# Tuning a minibinder for a halobacterial output domain

The starting design is a 68-residue minibinder that rests one strand and one helix against its target, a halobacterial output domain-containing protein from Natronobacterium gregoryi.

Target sequence: MTSKPPVSFRIAQAVAEHEGTTVEELHPPLHDAIDTEALDAIFRTDDSSRVVPAIEFSYKKYAIQVDSPDEIIVRESASPAEPRTEAV

Starting binder: NNKKRKEYRFGIYIEDDYIMLRYEVRNKDPDEEDRHIILRFPLDDDDGLEKRFKKYLKLFLKLVRKLQ

Folding the sequences together gives this model.
Amino acid sequence: MTSKPPVSFRIAQAVAEHEGTTVEELHPPLHDAIDTEALDAIFRTDDSSRVVPAIEFSYKKYAIQVDSPDEIIVRESASPAEPRTEAV
Amino acid sequence: NNKKRKEYRFGIYIEDDYIMLRYEVRNKDPDEEDRHIILRFPLDDDDGLEKRFKKYLKLFLKLVRKLQ
Repeated sequence: MTSKPPVSFRIAQAVAEHEGTTVEELHPPLHDAIDTEALDAIFRTDDSSRVVPAIEFSYKKYAIQVDSPDEIIVRESASPAEPRTEAV
Repeated sequence: NNKKRKEYRFGIYIEDDYIMLRYEVRNKDPDEEDRHIILRFPLDDDDGLEKRFKKYLKLFLKLVRKLQ
């Protein structure tokens, strides 16, 4: 690795892999859906290991969950109807 | 114009160890995806709390602006 890829690029790769396609074929591209510069800045490590933010955001029909730069989860969205969470 | 009826919610929630910034856009059309951004970060009670809050709030607002 010549440099660490930014979180935004890794997110796009995860979505492309989920779809079985390439980053270039994603529509809309990630940078059209969210400010990727701001997204990358959120995960830029400055000084403190205790400041590990987590973000979740909608992209296409996915919920993208990032618990750390190395933990990116692509979930297909739940039903557009209101979810029923009272299973118990 | 009625198709552009959207509900917007911005919330800040504080738990013992975390601050959560939450922005939601709800669309009236069930075929349209609701949109959201949720950013969580530690609330650590140290000299850096104000700096972290300002940093993450500023970045969060940039994300929200793009989502509009």

The binder's third strand pairs with a target strand: its His36, Ile38 and Arg40 make backbone hydrogen bonds to target Ser58, Glu56 and Ala54, respectively. Between them, binder Ile37 and Leu39 lie against target Ile55. Alongside, the binder's helix covers a mostly nonpolar surface that includes target Ile34, Ala38 and Ile42.

Each variant is compared with the template, the best design up to that point. All structures here are computed, and every gain, loss or tie is a calculated estimate rather than a measurement.

## I38L + L59I

Predicted affinity is about unchanged by I38L + L59I. Binder residue 38 keeps its backbone bond to target Glu56, and residue 59 still meets target Ala38, Ala41 and Ile42. Binder Arg40 gains a salt bridge to target Asp67, but contacts lapse elsewhere. The starting design remains the template.

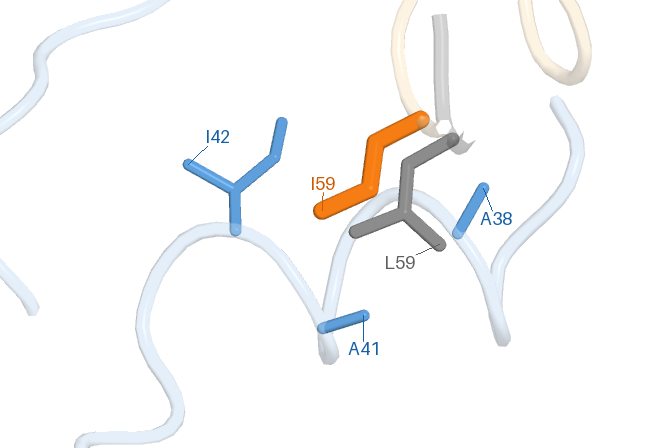
L59I beside target Ala38, Ala41 and Ile42, with the old side chain gray, the new one orange and target residues blue. Only one of the repeated predictions is pictured each time, with dashes for its possible hydrogen bonds; the text goes by what most predictions agree on, which may be fewer bonds.

## F41I + Y56W

The calculation is indifferent to F41I + Y56W. Binder Ile41 loses the phenylalanine's contact with target Pro53, while Trp56 covers target Ile42, Val51 and Pro53 as tyrosine did. Either the ring at 41 is dispensable or the larger tryptophan may compensate.

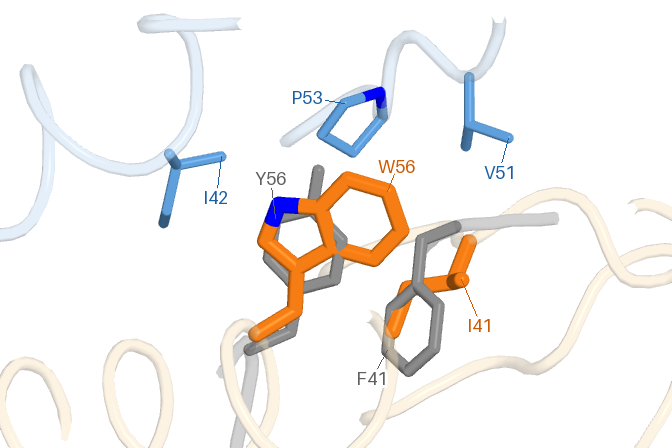
Y56W and F41I near target Ile42, Val51 and Pro53.

## L39T + L63K

With L39T + L63K, predicted affinity decreases sharply. In the template, binder Leu39 touches target Ile42 and Ile55, and binder Leu63 sits among target Ile34, Asp35, Ala38 and Leu39. The variant cannot be placed reliably, so its contacts are unknown. Burying a hydroxyl and a charge in this greasy patch is probably costly, though neither mutation is tested alone.

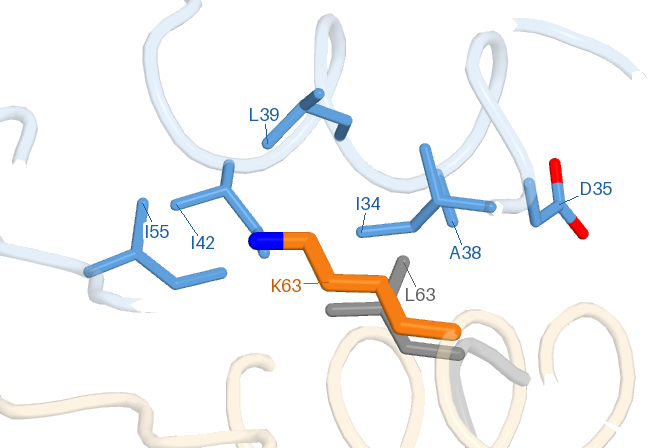
L63K overlaid on the template's pose, among target Ile34, Ala38, Leu39 and Ile42.

## E33P + H36Y

E33P + H36Y performs much like the template in silico. Binder Tyr36 reproduces histidine's hydrogen bonds to target Glu56 and Ser58 and its contact with Phe57, so either polar ring seems to serve. Binder Pro33 gives up glutamate's contact with target Lys61.

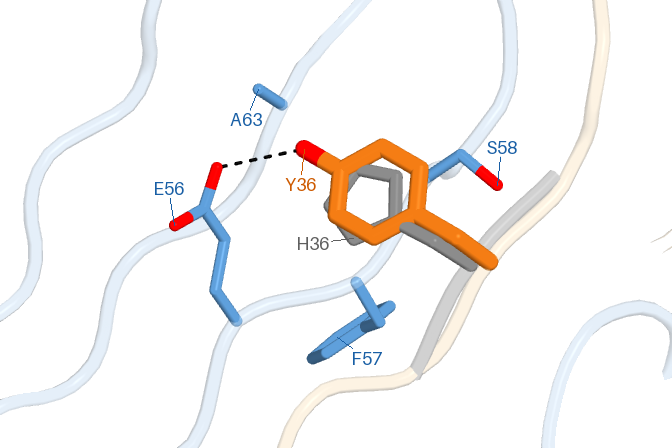
H36Y against target Glu56, Phe57 and Ser58.

## P42V + K62Y

No real change in binding is predicted for P42V + K62Y. Binder Val42 takes over proline's contact with target Val51, one small nonpolar group replacing another. Binder Tyr62 only grazes target Asp35 and Ala38, whereas lysine rested on Ala38.

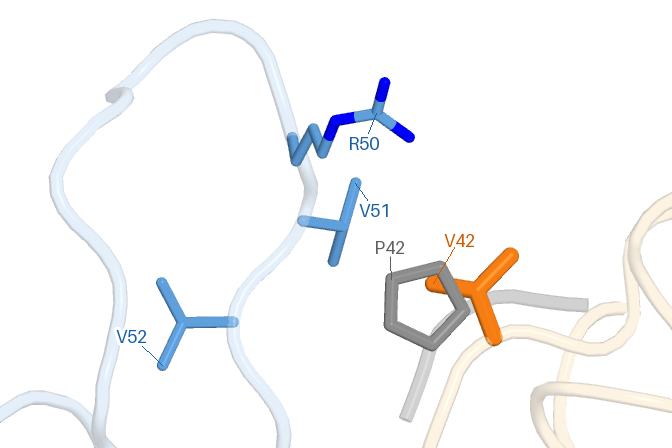
P42V next to target Arg50, Val51 and Val52.

## D31T + I38L

D31T + I38L is neither favored nor disfavored by the calculation. Binder loop residue 31 has no lasting target contact in either form, and Leu38 preserves the backbone bond to target Glu56. The salt bridge from binder Arg40 to target Asp67 appears again, with no net benefit.

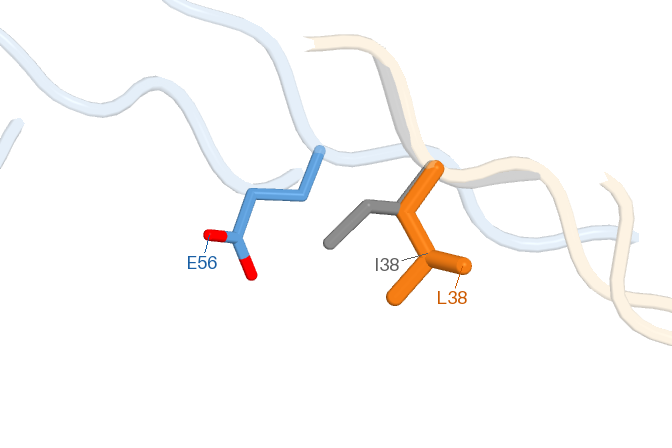
I38L opposite target Glu56.

## I38K + R52L

Predicted affinity holds level with I38K + R52L. Binder Lys38 adds a salt bridge to target Glu56, and binder Leu52 touches target Val51 as arginine did. The new charge pair may earn little because water competes for both partners.

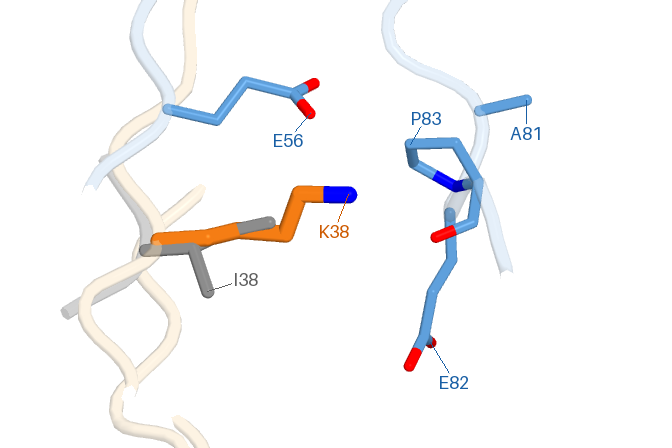
I38K with target Glu56, Ala81, Glu82 and Pro83.

## E33A + I37V

In silico, E33A + I37V roughly ties with the template. Binder Ala33 lets go of target Lys61, while the shorter Val37 still reaches target Ile55. This strand position apparently tolerates a smaller branched side chain.

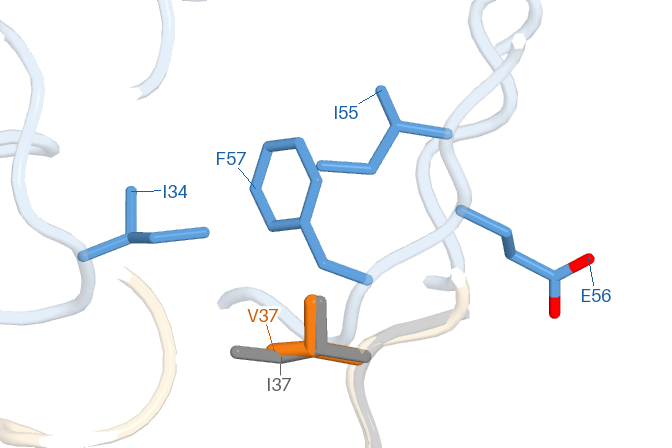
I37V among target Ile34, Ile55 and Phe57.

## E7I + E33P

E7I + E33P leaves predicted binding about where it was. Binder residue 7, on the first strand, makes no persistent target contact before or after, and Pro33 again drops the contact with target Lys61. That loop interaction looks expendable.

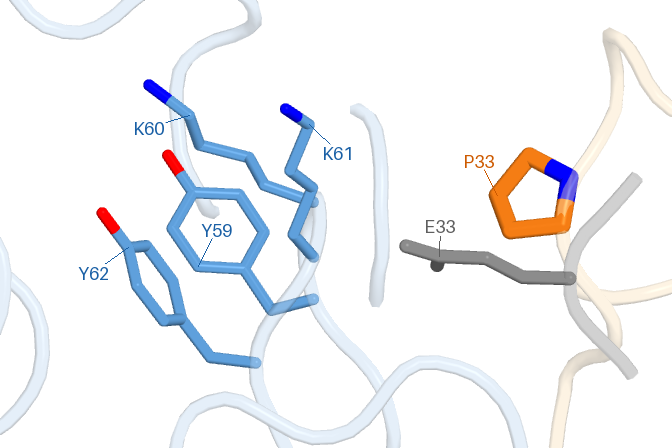
E33P near target Tyr59, Lys60 and Lys61.

## K62D + L63I

The computed effect of K62D + L63I is neutral, so the starting design is still the template. Binder Asp62 merely brushes target Asp35 and Ala38. Binder Ile63 retains target Ile34 and Ala38 but loses Asp35 and Leu39, suggesting that leucine's full reach is unnecessary.

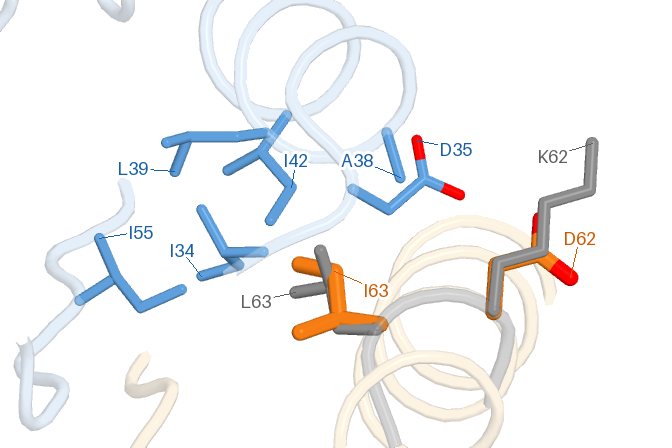
L63I and K62D facing target Ile34, Asp35 and Ala38.

## K62R + K66P

K62R + K66P is predicted to boost binding and becomes the template. Binder Arg62 rests on target Ala38, as lysine did. Binder Pro66 gives up a hydrogen bond to the backbone of target His31 but adds Ala33 to its contacts with target Asp32, Ile34 and Asp35. Meanwhile, binder Ile37 moves from target Ile55 to Ile34 and Phe57.

Proline usually disrupts helices, but so near the chain's end its compact ring may allow a closer fit at little cost. The gain cannot be assigned to either mutation alone.

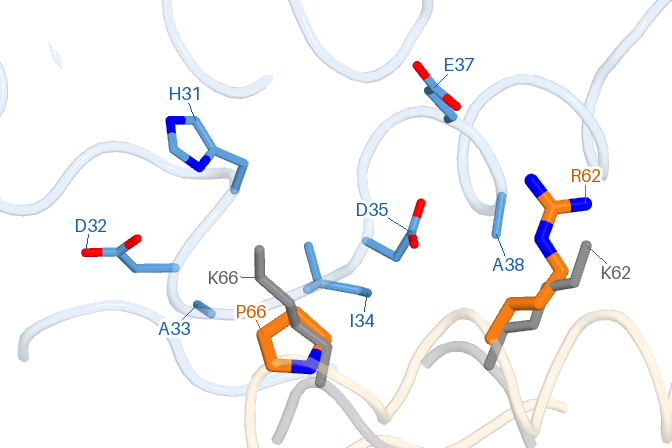
K66P and K62R along target His31 to Asp35 and Ala38.

## L39I + R62I

Against the new template, L39I + R62I makes little predicted difference. Binder Ile39 keeps leucine's contacts with target Ile42 and Ile55, and binder Ile62 stays on target Ala38, although the pose shifts. A nonpolar side chain of the same size seems adequate at 39.

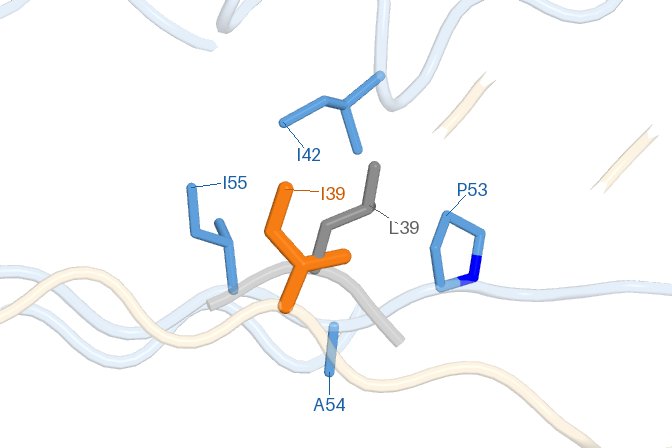
L39I beside target Ile42 and Ile55.

## I38F + L63Q

The I38F + L63Q variant underperforms in silico. Binder Phe38 keeps the backbone bond to target Glu56 but no longer packs against it. Binder Gln63 touches target Ile34 and hydrogen-bonds to the Asp35 backbone, yet loses leucine's contacts with target Ala38, Leu39 and Ile42. A polar amide plausibly suits this nonpolar patch poorly, though Phe38 may share the blame.

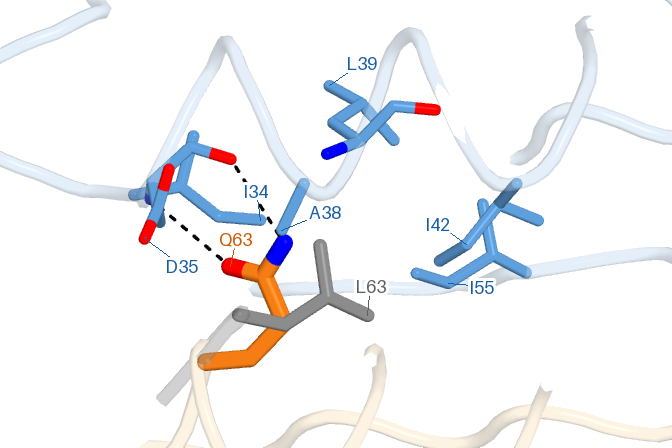
L63Q amid target Ile34, Asp35, Ala38 and Leu39.

## G11R + L63A

Predicted affinity increases with G11R + L63A, and both mutations join the template. Binder residue 11 has no stable target contact as glycine or arginine. Binder Ala63 keeps only target Ile34 and the backbone bond to Asp35. Elsewhere, binder Ile37 regains target Ile55, and binder Arg40 meets target Ala54 and forms a salt bridge with Asp67.

Alanine sheds the same nonpolar contacts as glutamine, so polarity may matter more than bulk at 63. A small side chain might let the helix settle, or replacing glycine might steady the first strand; this pair cannot separate those ideas.

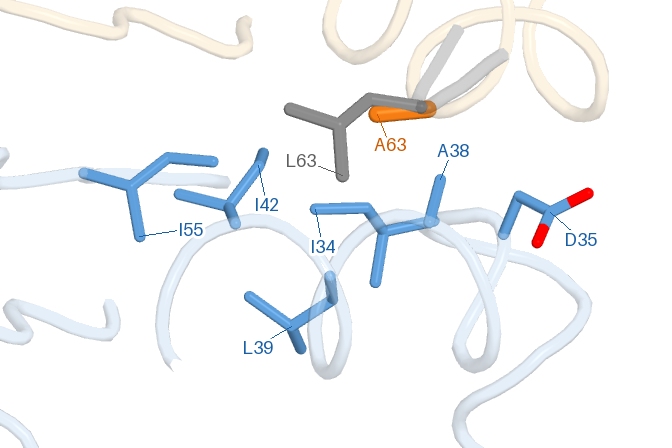
L63A facing target Ile34, Asp35 and Ala38.

## K28L + H36Y

The calculation rates K28L + H36Y about equal to this template. Binder loop residue 28 engages the target in neither form. Binder Tyr36 trades a side-chain hydrogen bond to target Ser58 for packing against it, while the bond to Glu56 and the backbone pairing persist.

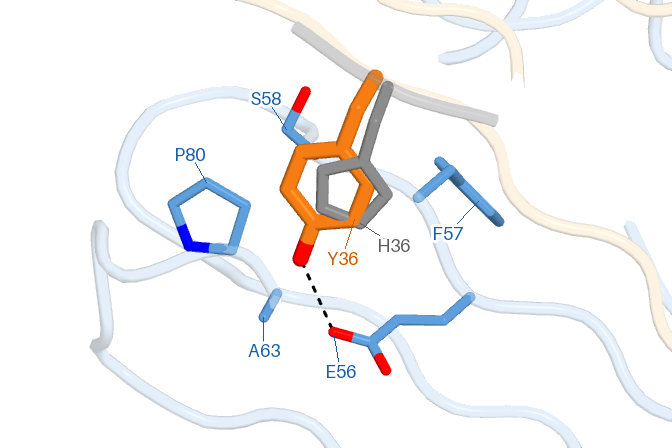
H36Y alongside target Glu56, Phe57 and Ser58.

## K28L + I37V

With K28L + I37V, modelled affinity stays much the same. Binder Leu28 again finds no steady partner. Binder Val37 loses target Ile34 but holds Ile55 and Phe57, which appears sufficient.

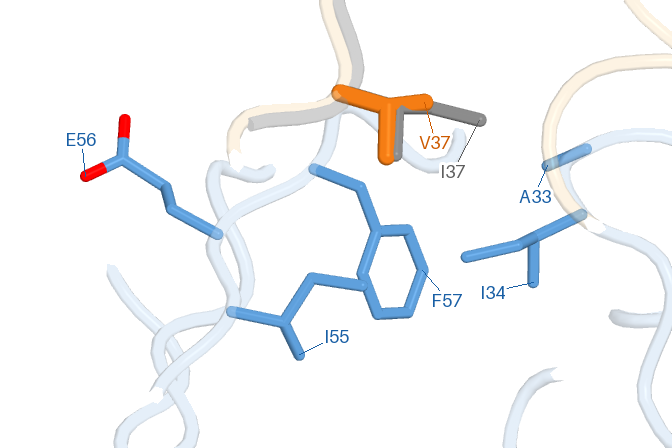
I37V near target Ile34, Ile55 and Phe57.

## I37M + L39V

I37M + L39V is disfavored by the calculation. Binder Met37 keeps target Ile34 and Phe57 but loses Ile55, while binder Val39 keeps target Ile55 but no longer reaches Ile42. Looser packing at the center of the interface is a likely cause, and either mutation could be responsible.

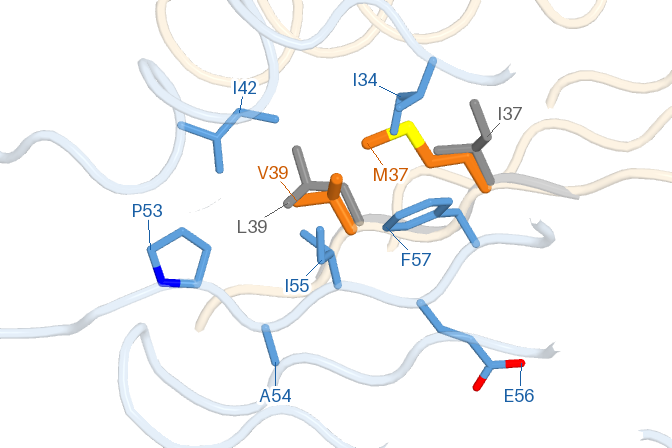
I37M and L39V against target Ile34, Ile42, Ile55 and Phe57.

## The final design: G11R + K62R + L63A + K66P

The best design carries G11R + K62R + L63A + K66P. It outperforms the starting design in silico, and its interface is confidently predicted.

Final binder: NNKKRKEYRFRIYIEDDYIMLRYEVRNKDPDEEDRHIILRFPLDDDDGLEKRFKKYLKLFLRAVRPLQ

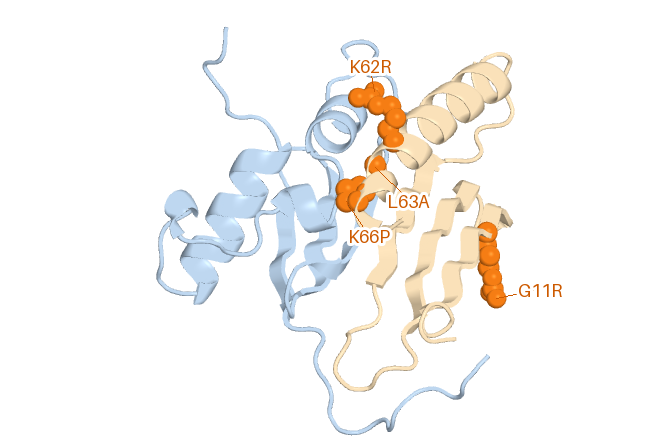
The final complex, with the target pale blue, the binder pale orange and the mutated side chains as orange spheres.

## What this target wants

The predictions favor a binder that pairs with the target strand from Ala54 to Ser58 and covers the nonpolar surface beside it. Binder positions 36, 38 and 40 supply the backbone bonds. Histidine or tyrosine suits 36, isoleucine, leucine or lysine suits 38, and Arg40 can reach target Asp67. Between them, branched hydrophobic side chains fare best: isoleucine or valine at 37, and leucine or isoleucine at 39 to span target Ile42 and Ile55.

On the binder's helix, the calculations prefer a nonpolar residue at 63, where alanine, introduced with Arg11, is enough. They also favor Pro66 together with Arg62, lying against target Asp32 to Asp35 and Ala38. Changes in the binder's loop at 28, 31 and 33 offer little.

The features to avoid, each inferred from paired mutations, are polar or charged side chains at 63, smaller or polar ones at 39, and replacements at 37 and 39 that together loosen the hold on target Ile42 and Ile55.